Tuning a helical minibinder against an isoleucine patch enzyme

The surface we are looking at is a broad face built from short strands and the loops between them, where threonines and other polar residues lie alongside exposed leucines and phenylalanines. It belongs to our target, an isoleucine patch superfamily enzyme of the carbonic anhydrase/acetyltransferase group. An 84-residue minibinder covered this face with its first two helices.

The target sequence: MTRFVSGEDCTIADDATIDHGEFAEPTRIGADATIRAGSIVYGDVTIGDGFTTGHDVLIREGTTIGDDVLVGTKTVIDGETTIGSHVSLQTNVYVPTETTIGDNVFVGPGAVMTNDEYPIRTETDLEGPTLEDGASVGANATILPGVTVGKNAFVAAGAVVVEDVPADSLAVGAPAGTQPLPDPLEGPNQLE

The starting binder: SNEDATYDKQLIKALKMMLENLQSLVAKEDDDKEMQALLLEMLGETMEALLEQAEEEEINPELVQGAMKEMEAFYAEIQEMLAS

Predicted starting complex, target first:
Amino acid sequence: MTRFVSGEDCTIADDATIDHGEFAEPTRIGADATIRAGSIVYGDVTIGDGFTTGHDVLIREGTTIGDDVLVGTKTVIDGETTIGSHVSLQTNVYVPTETTIGDNVFVGPGAVMTNDEYPIRTETDLEGPTLEDGASVGANATILPGVTVGKNAFVAAGAVVVEDVPADSLAVGAPAGTQPLPDPLEGPNQLE
Amino acid sequence: SNEDATYDKQLIKALKMMLENLQSLVAKEDDDKEMQALLLEMLGETMEALLEQAEEEEINPELVQGAMKEMEAFYAEIQEMLAS
């Protein structure tokens, strides 16, 4: 049914969908993976050894993932993304397209990364965030488009990160406040 | 199941990695009472999030308890730093 390639000792739930879609490259998964019920992994996804998912995970195409990565229940990796090794994305994380995540990164439950500065209002290039090696993102944090979270930086739980975080630094503060949209974004939305 | 046990253990292992990162950052800021208070608040939020996640996913309660105990010990350490 599927043409995906896997290493030895994988445990893949019967109702997981692997190699979804019609892509030139199949899904490739290393050894010792555990993929739990309800998860969907697209074709053109390459994953190293020791991969573990929760339930109902979605991983879209154009994505590479290193070794010893955990993707928590209901997390979405929306495609065209590079993730290193020893990464944990906890429950209900959103990773947009064009995201880069290094090695030894932790992303807490409910964190949301974004790639569109003015959704629906303008037609702009998508810019996912970059989480450099050793970065940690606290629970329910929001990372705005194009932001780099530097090496070993720490984003506090609930923070809204609007600009780069330097290496070895803490980003903290402001509860999820709203930022005013540029007033006004004139003209019609450019959805076409 | 074996899938459940593997996931639960890997989830908790990831939390320990995060805790180690936080401990390293605290060591860099050991004179800064304002920073220590912010780190204390952040750790409290993380513990609360772990409990919510564990309830939603029915994570093994013994593993959750172990992780909570480690975070509570670190929380107490920061509180002591703030009091000194």

Every structure and every change in binding here was predicted by a computational model, and none was observed in an experiment. Each variant was made from the best design so far, which I'll call the template, and was compared with it.

Let's begin with L15Y/M42A. On the binder's first helix, Leu15 rested against the target's Phe106, and on the second, Met42 lay against the target's Phe154 and Ala156. Predicted binding was far stronger, and this variant became the template. Tyr15 kept Phe106 and also reached the target's Gln90, from which binder Leu11 drew back, while Ala42 only grazed its two neighbours. Tyrosine plausibly suited a spot with an aromatic ring beside a polar amide, though this pair alone could not tell us which replacement mattered.

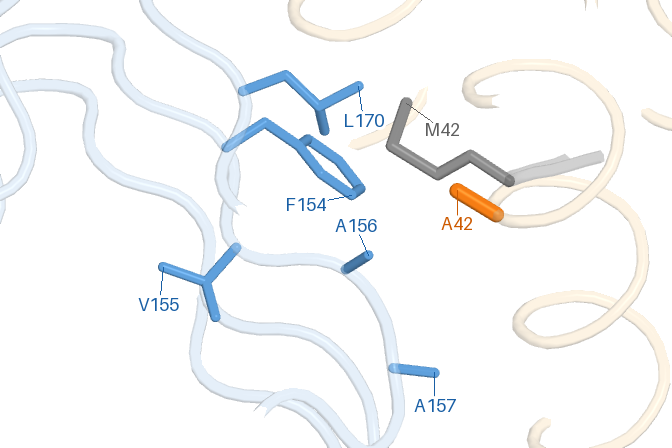
M42A is shown near target Phe154, Ala156 and Leu170, with the old side chain gray, the new one orange and target residues blue. Each close-up shows one of several predicted models, with close polar atoms joined by dashes; the discussion ignores those that don't recur across predictions.

Next came L11F, at a first-helix leucine that now only brushed the target's Leu70 and Gln90. The variant ranked worse and was dropped. The ring gained no real hold on either residue, and among several shifts elsewhere, binder Gln53 lost its hydrogen bond to Gln90. A bulky, rigid ring may have disturbed the polar contacts nearby.

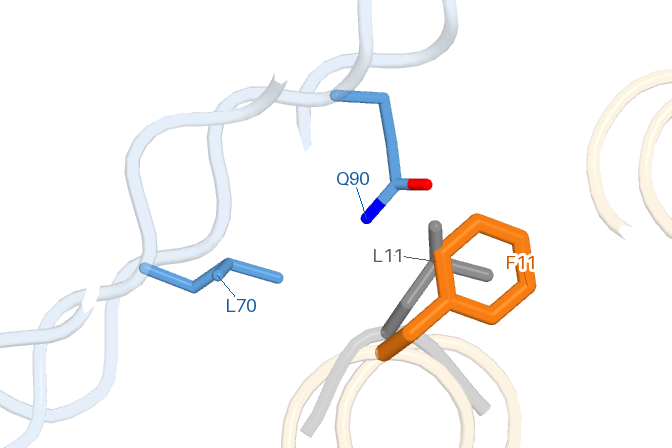
L11F is shown beside target Leu70 and Gln90.

On the second helix, E57N replaced a glutamate that hydrogen-bonded to the target's Thr73 and Thr91. Predicted binding came out far weaker, so the template stood. Asn57 hardly reached either threonine, and binder Tyr7 lost its bond to the Thr73 backbone. Asparagine is shorter and uncharged, and probably could not stand in for a carboxylate accepting bonds from those hydroxyls.

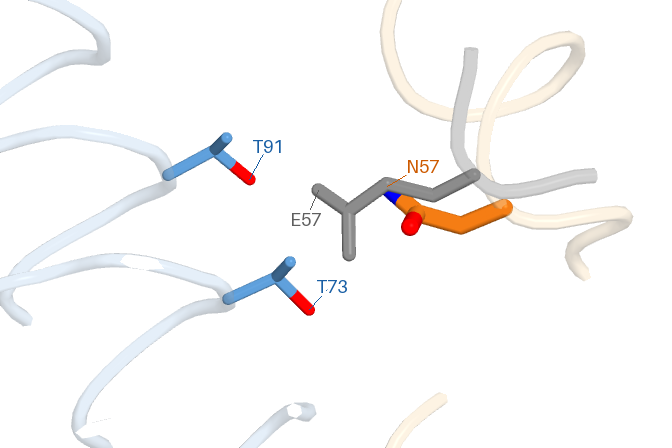
E57N appears with target Thr73 and Thr91.

E29A took us to the end of the first helix, where the glutamate had only glancing contact with the target's Pro182. This one ranked better and became the template. Ala29 merely skimmed the target's Leu181 and Pro182. Elsewhere, binder Met17 met target Phe106 and binder Asn21 bonded to target Ser136, but both contacts had also appeared with L11F, so they did not readily explain the gain.

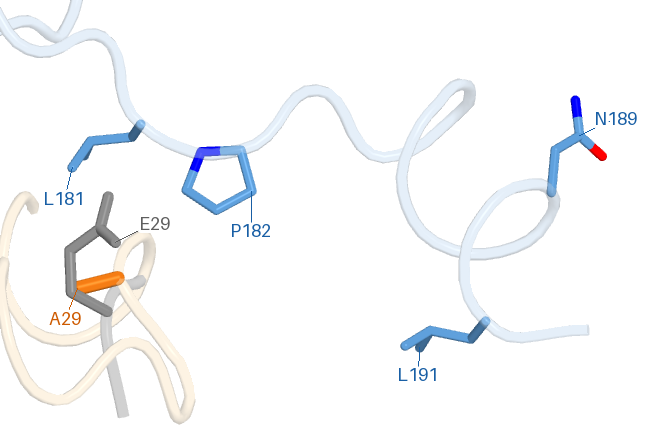
E29A is drawn with target Leu181, Pro182, Asn189 and Leu191.

With L11V, a smaller, branched side chain replaced the leucine lying loosely by the target's Leu70 and Gln90. Predicted binding was about the same, and the template was kept. Valine sat just as loosely, and although binder Gln53 and Glu57 lost their hydrogen bonds to target Thr91, the ranking did not follow. The leucine's extra length apparently contributed little.

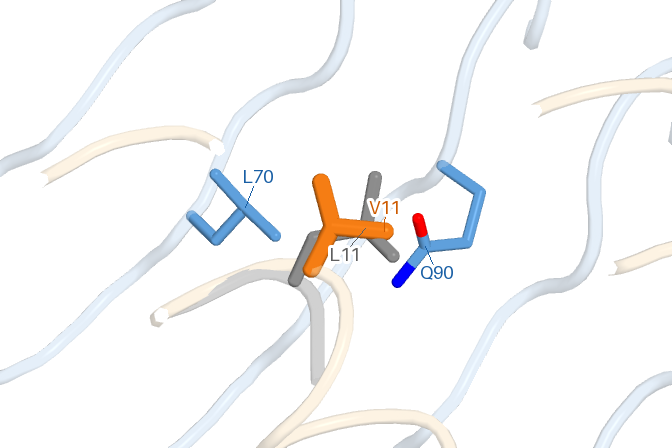
L11V is shown next to target Leu70 and Gln90.

L11T/Q53R changed that same leucine together with second-helix Gln53, which hydrogen-bonded to the target's Gln90 and Thr91. The pair ranked far worse and was set aside. Thr11 stayed in marginal contact, while Arg53 made neither bond and scarcely met Thr91. A long, charged arginine may have fitted poorly where an amide had served, but threonine, a weak helix former, could have shared the blame.

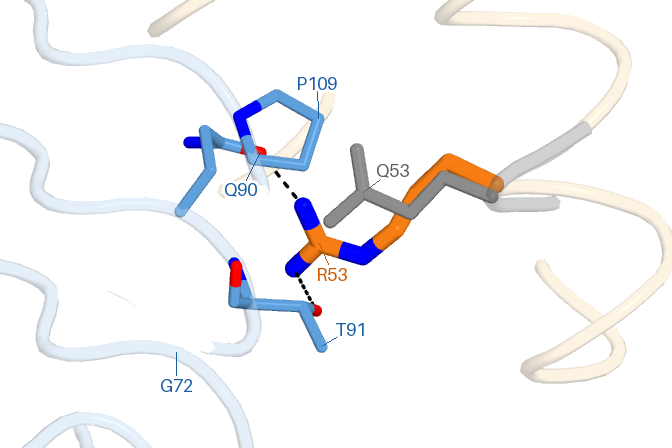
Q53R is shown among target Gly72, Gln90, Thr91 and Pro109.

N21L/E45M also involved both helices. Binder Asn21 hydrogen-bonded to the target's Ser136 and Gly134 backbone, and binder Glu45 leaned on target Ala157. The result was weaker predicted binding, and neither replacement was kept. Leu21 traded those bonds for contact with target Phe154, Met45 stayed on Ala157, and binder Met17 came away from target Asn104 and Phe106. Losing the asparagine's bonds was a plausible cost, though the two replacements were not separated.

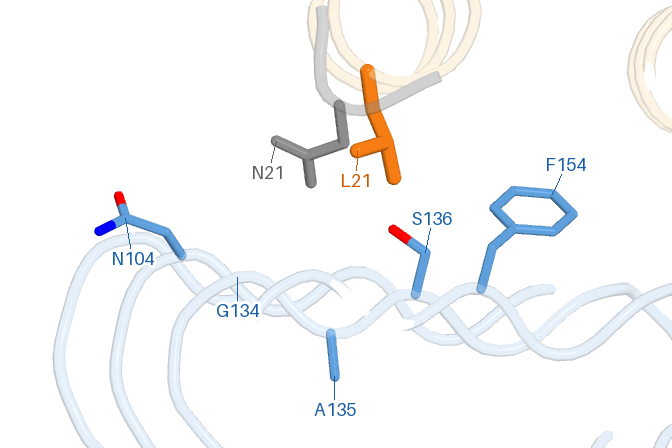
N21L appears with target Asn104, Gly134, Ser136 and Phe154.

L38E put a charge on the second helix where leucine lay against the target's Leu170. The ranking was essentially unchanged, and the leucine stayed. Glu38 still touched Leu170, presumably through the carbon stretch of its side chain, which could leave the charged tip in water.

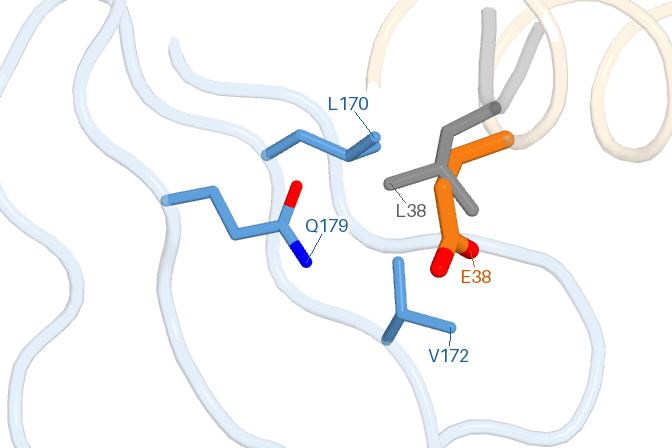
L38E is drawn beside target Leu170, Val172 and Gln179.

Back on the first helix, A14G removed a methyl group that sat against the target's Phe106. Predicted binding grew stronger, giving us a new template. Gly14 itself made only faint contact with target Ser88, Gln90 and Phe106, but the backbone of binder Leu11 now hydrogen-bonded to Gln90, and binder Met17 reached target Val105. Glycine usually costs a helix some stability. Here it may have repaid that by letting the helix settle closer to the target.

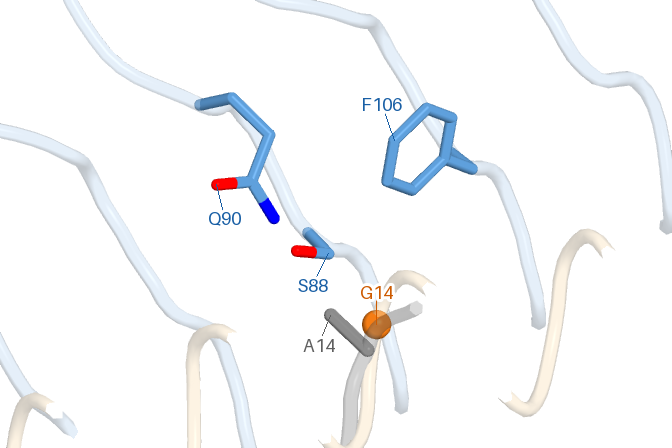
A14G is shown facing target Ser88, Gln90 and Phe106.

Y15L returned the neighbouring position to leucine, replacing the tyrosine that spanned the target's Gln90 and Phe106. It ranked far worse, so tyrosine remained. Leu15 touched only Phe106, the bond from the binder's Leu11 backbone to Gln90 disappeared, and binder Glu57 no longer pressed against target Thr91. This single replacement showed that Tyr15 mattered in its own right, probably because its ring covered both target residues at once.

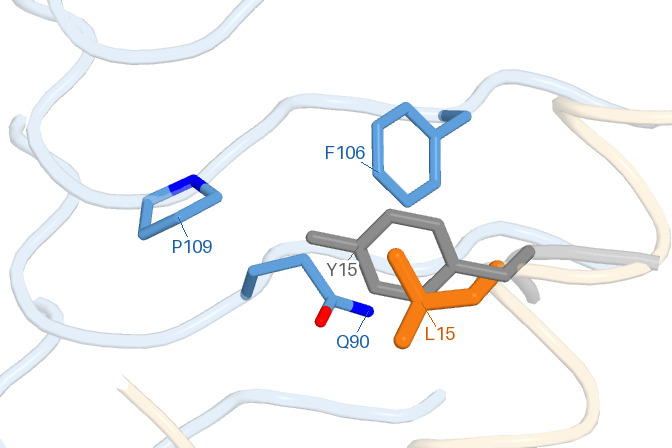
Y15L appears beside target Gln90, Phe106 and Pro109.

In L11V/D30G, one replacement fell on the leucine whose backbone bonded to target Gln90, and the other on a loop aspartate with no lasting target contact. Predicted binding held about level, and the template did not change. Val11 kept the bond, as one might expect of a main-chain interaction, and Gly30 stayed clear of the target. Binder Gln53 and Glu57 again lost their bonds to target Thr91, while Gln53 nestled against Gln90 and Thr91, perhaps in compensation.

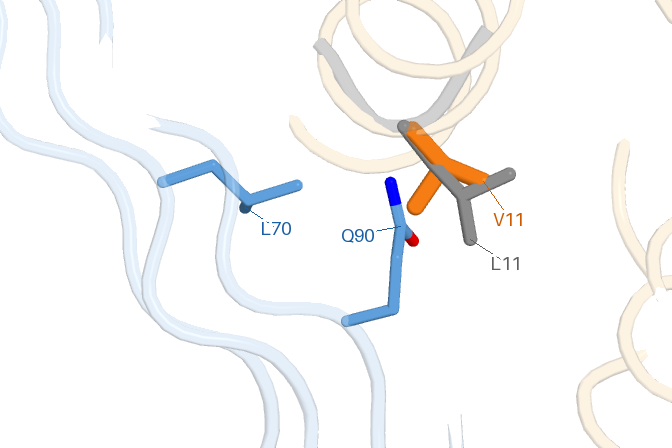
L11V, from L11V/D30G, is drawn with target Leu70 and Gln90.

L11V was then tried alone on this template, at the same leucine bonded to target Gln90. It ranked about the same and was not adopted. The backbone bond survived and the same bonds to target Thr91 were lost, which suggested that the rearrangement came from the valine.

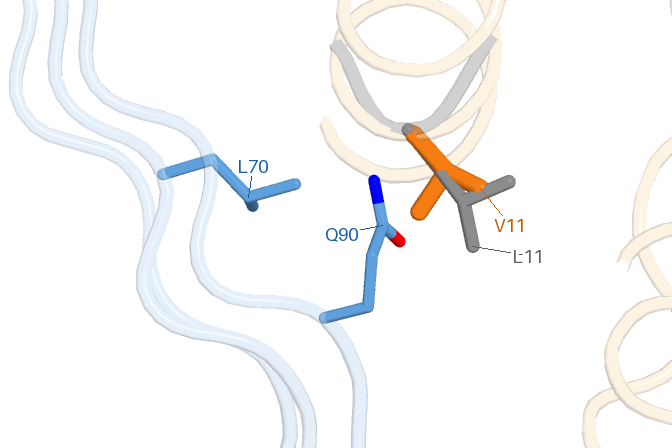
L11V alone is shown with target Leu70 and Gln90.

N2D/L11V combined that replacement beside target Gln90 with one at the start of the first helix, where Asn2 had no persistent partner on the target. There was no appreciable change in predicted binding, and the template stayed. Asp2 found no partner either, and Val11 kept its backbone bond. The added charge was probably too far from the interface to matter.

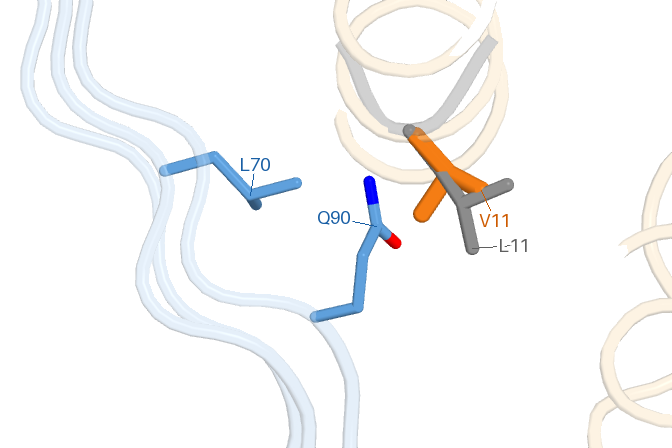
L11V, from N2D/L11V, appears near target Leu70 and Gln90.

D30G by itself removed the side chain of the loop aspartate, which lay away from the interface. The variant ranked level with the template and was not carried forward. No contacts were gained or lost, consistent with a loop position that mainly served to link the helices.

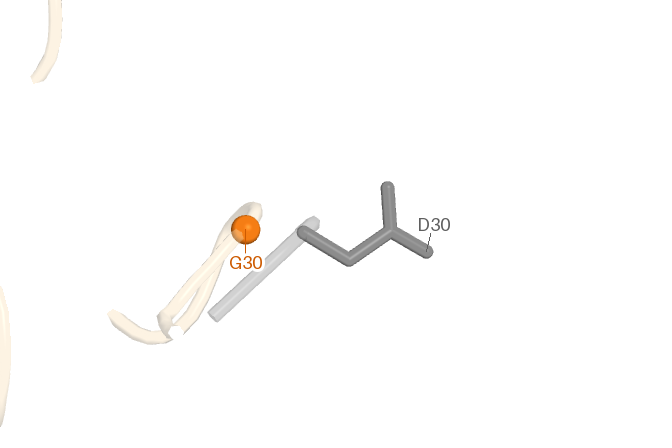
D30G is shown with no target residue close enough to be drawn.

L11M/E45Q altered the leucine bonded through its backbone to target Gln90 and the glutamate resting on target Ala157. Predicted binding stayed much as it was, and so did the template. Met11 and Gln45 preserved both contacts, although binder Tyr7 lost a hydrogen bond to target Thr73. Position 45 seemed not to need its charge, and a flexible methionine appeared acceptable at position 11.

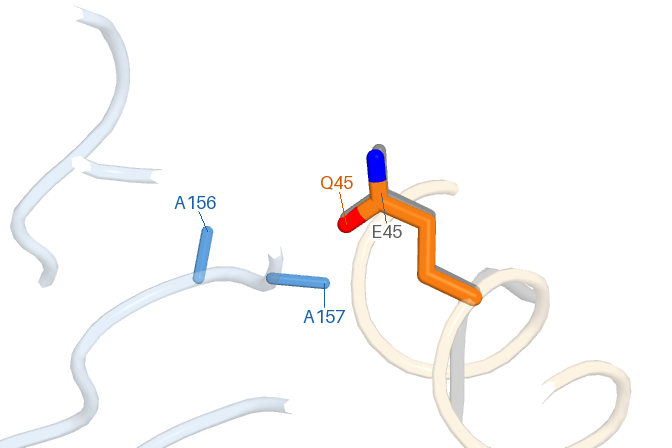
E45Q is drawn beside target Ala156 and Ala157.

The best design overall therefore carried A14G/L15Y/E29A/M42A. It ranked far better than the start, and its interface was predicted with confidence.

Its sequence: SNEDATYDKQLIKGYKMMLENLQSLVAKADDDKEMQALLLEALGETMEALLEQAEEEEINPELVQGAMKEMEAFYAEIQEMLAS

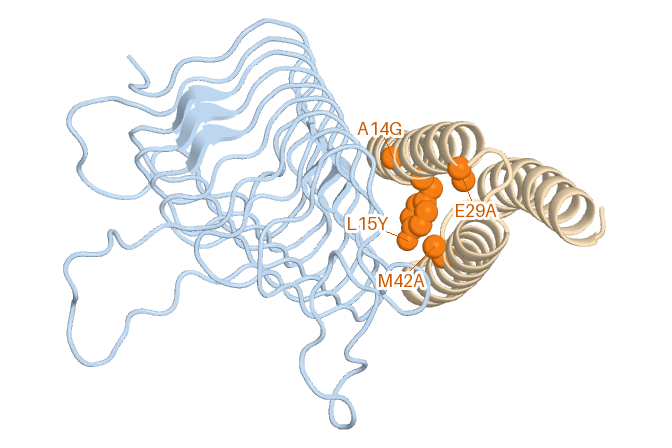
The whole final complex is shown with the target pale blue, the binder pale orange and the side chains that differ from the start as orange spheres.

So what did this target want from a binder? On the first helix, the predictions favored tyrosine at position 15, across target Gln90 and Phe106, with glycine beside it at 14. On the second, they favored the reach and charge of glutamate at 57, near target Thr73 and Thr91. Hydrogen-bonding amides at 21 and 53 also looked worth keeping, though that evidence came from paired replacements. Alanine was favored at 29 for unclear reasons, and alanine at 42 was never tested alone.

Other parts of the modelled interface were never varied. Binder Tyr7 lay over target Arg36 and Leu70, and binder Asp4 and Lys28 formed salt bridges with target Arg36 and Asp168. The binder's hydrophobic Met18, Leu22 and Leu25 covered target Phe154, and its Met35 and Leu39 covered target Leu170.

Binder positions 2, 30 and 38 tolerated what was tried, as did 45 with glutamine and 11 with valine or methionine. The predictions argued against phenylalanine at 11, leucine at 15 and asparagine at 57, and, less certainly, against giving up the amides at 21 and 53.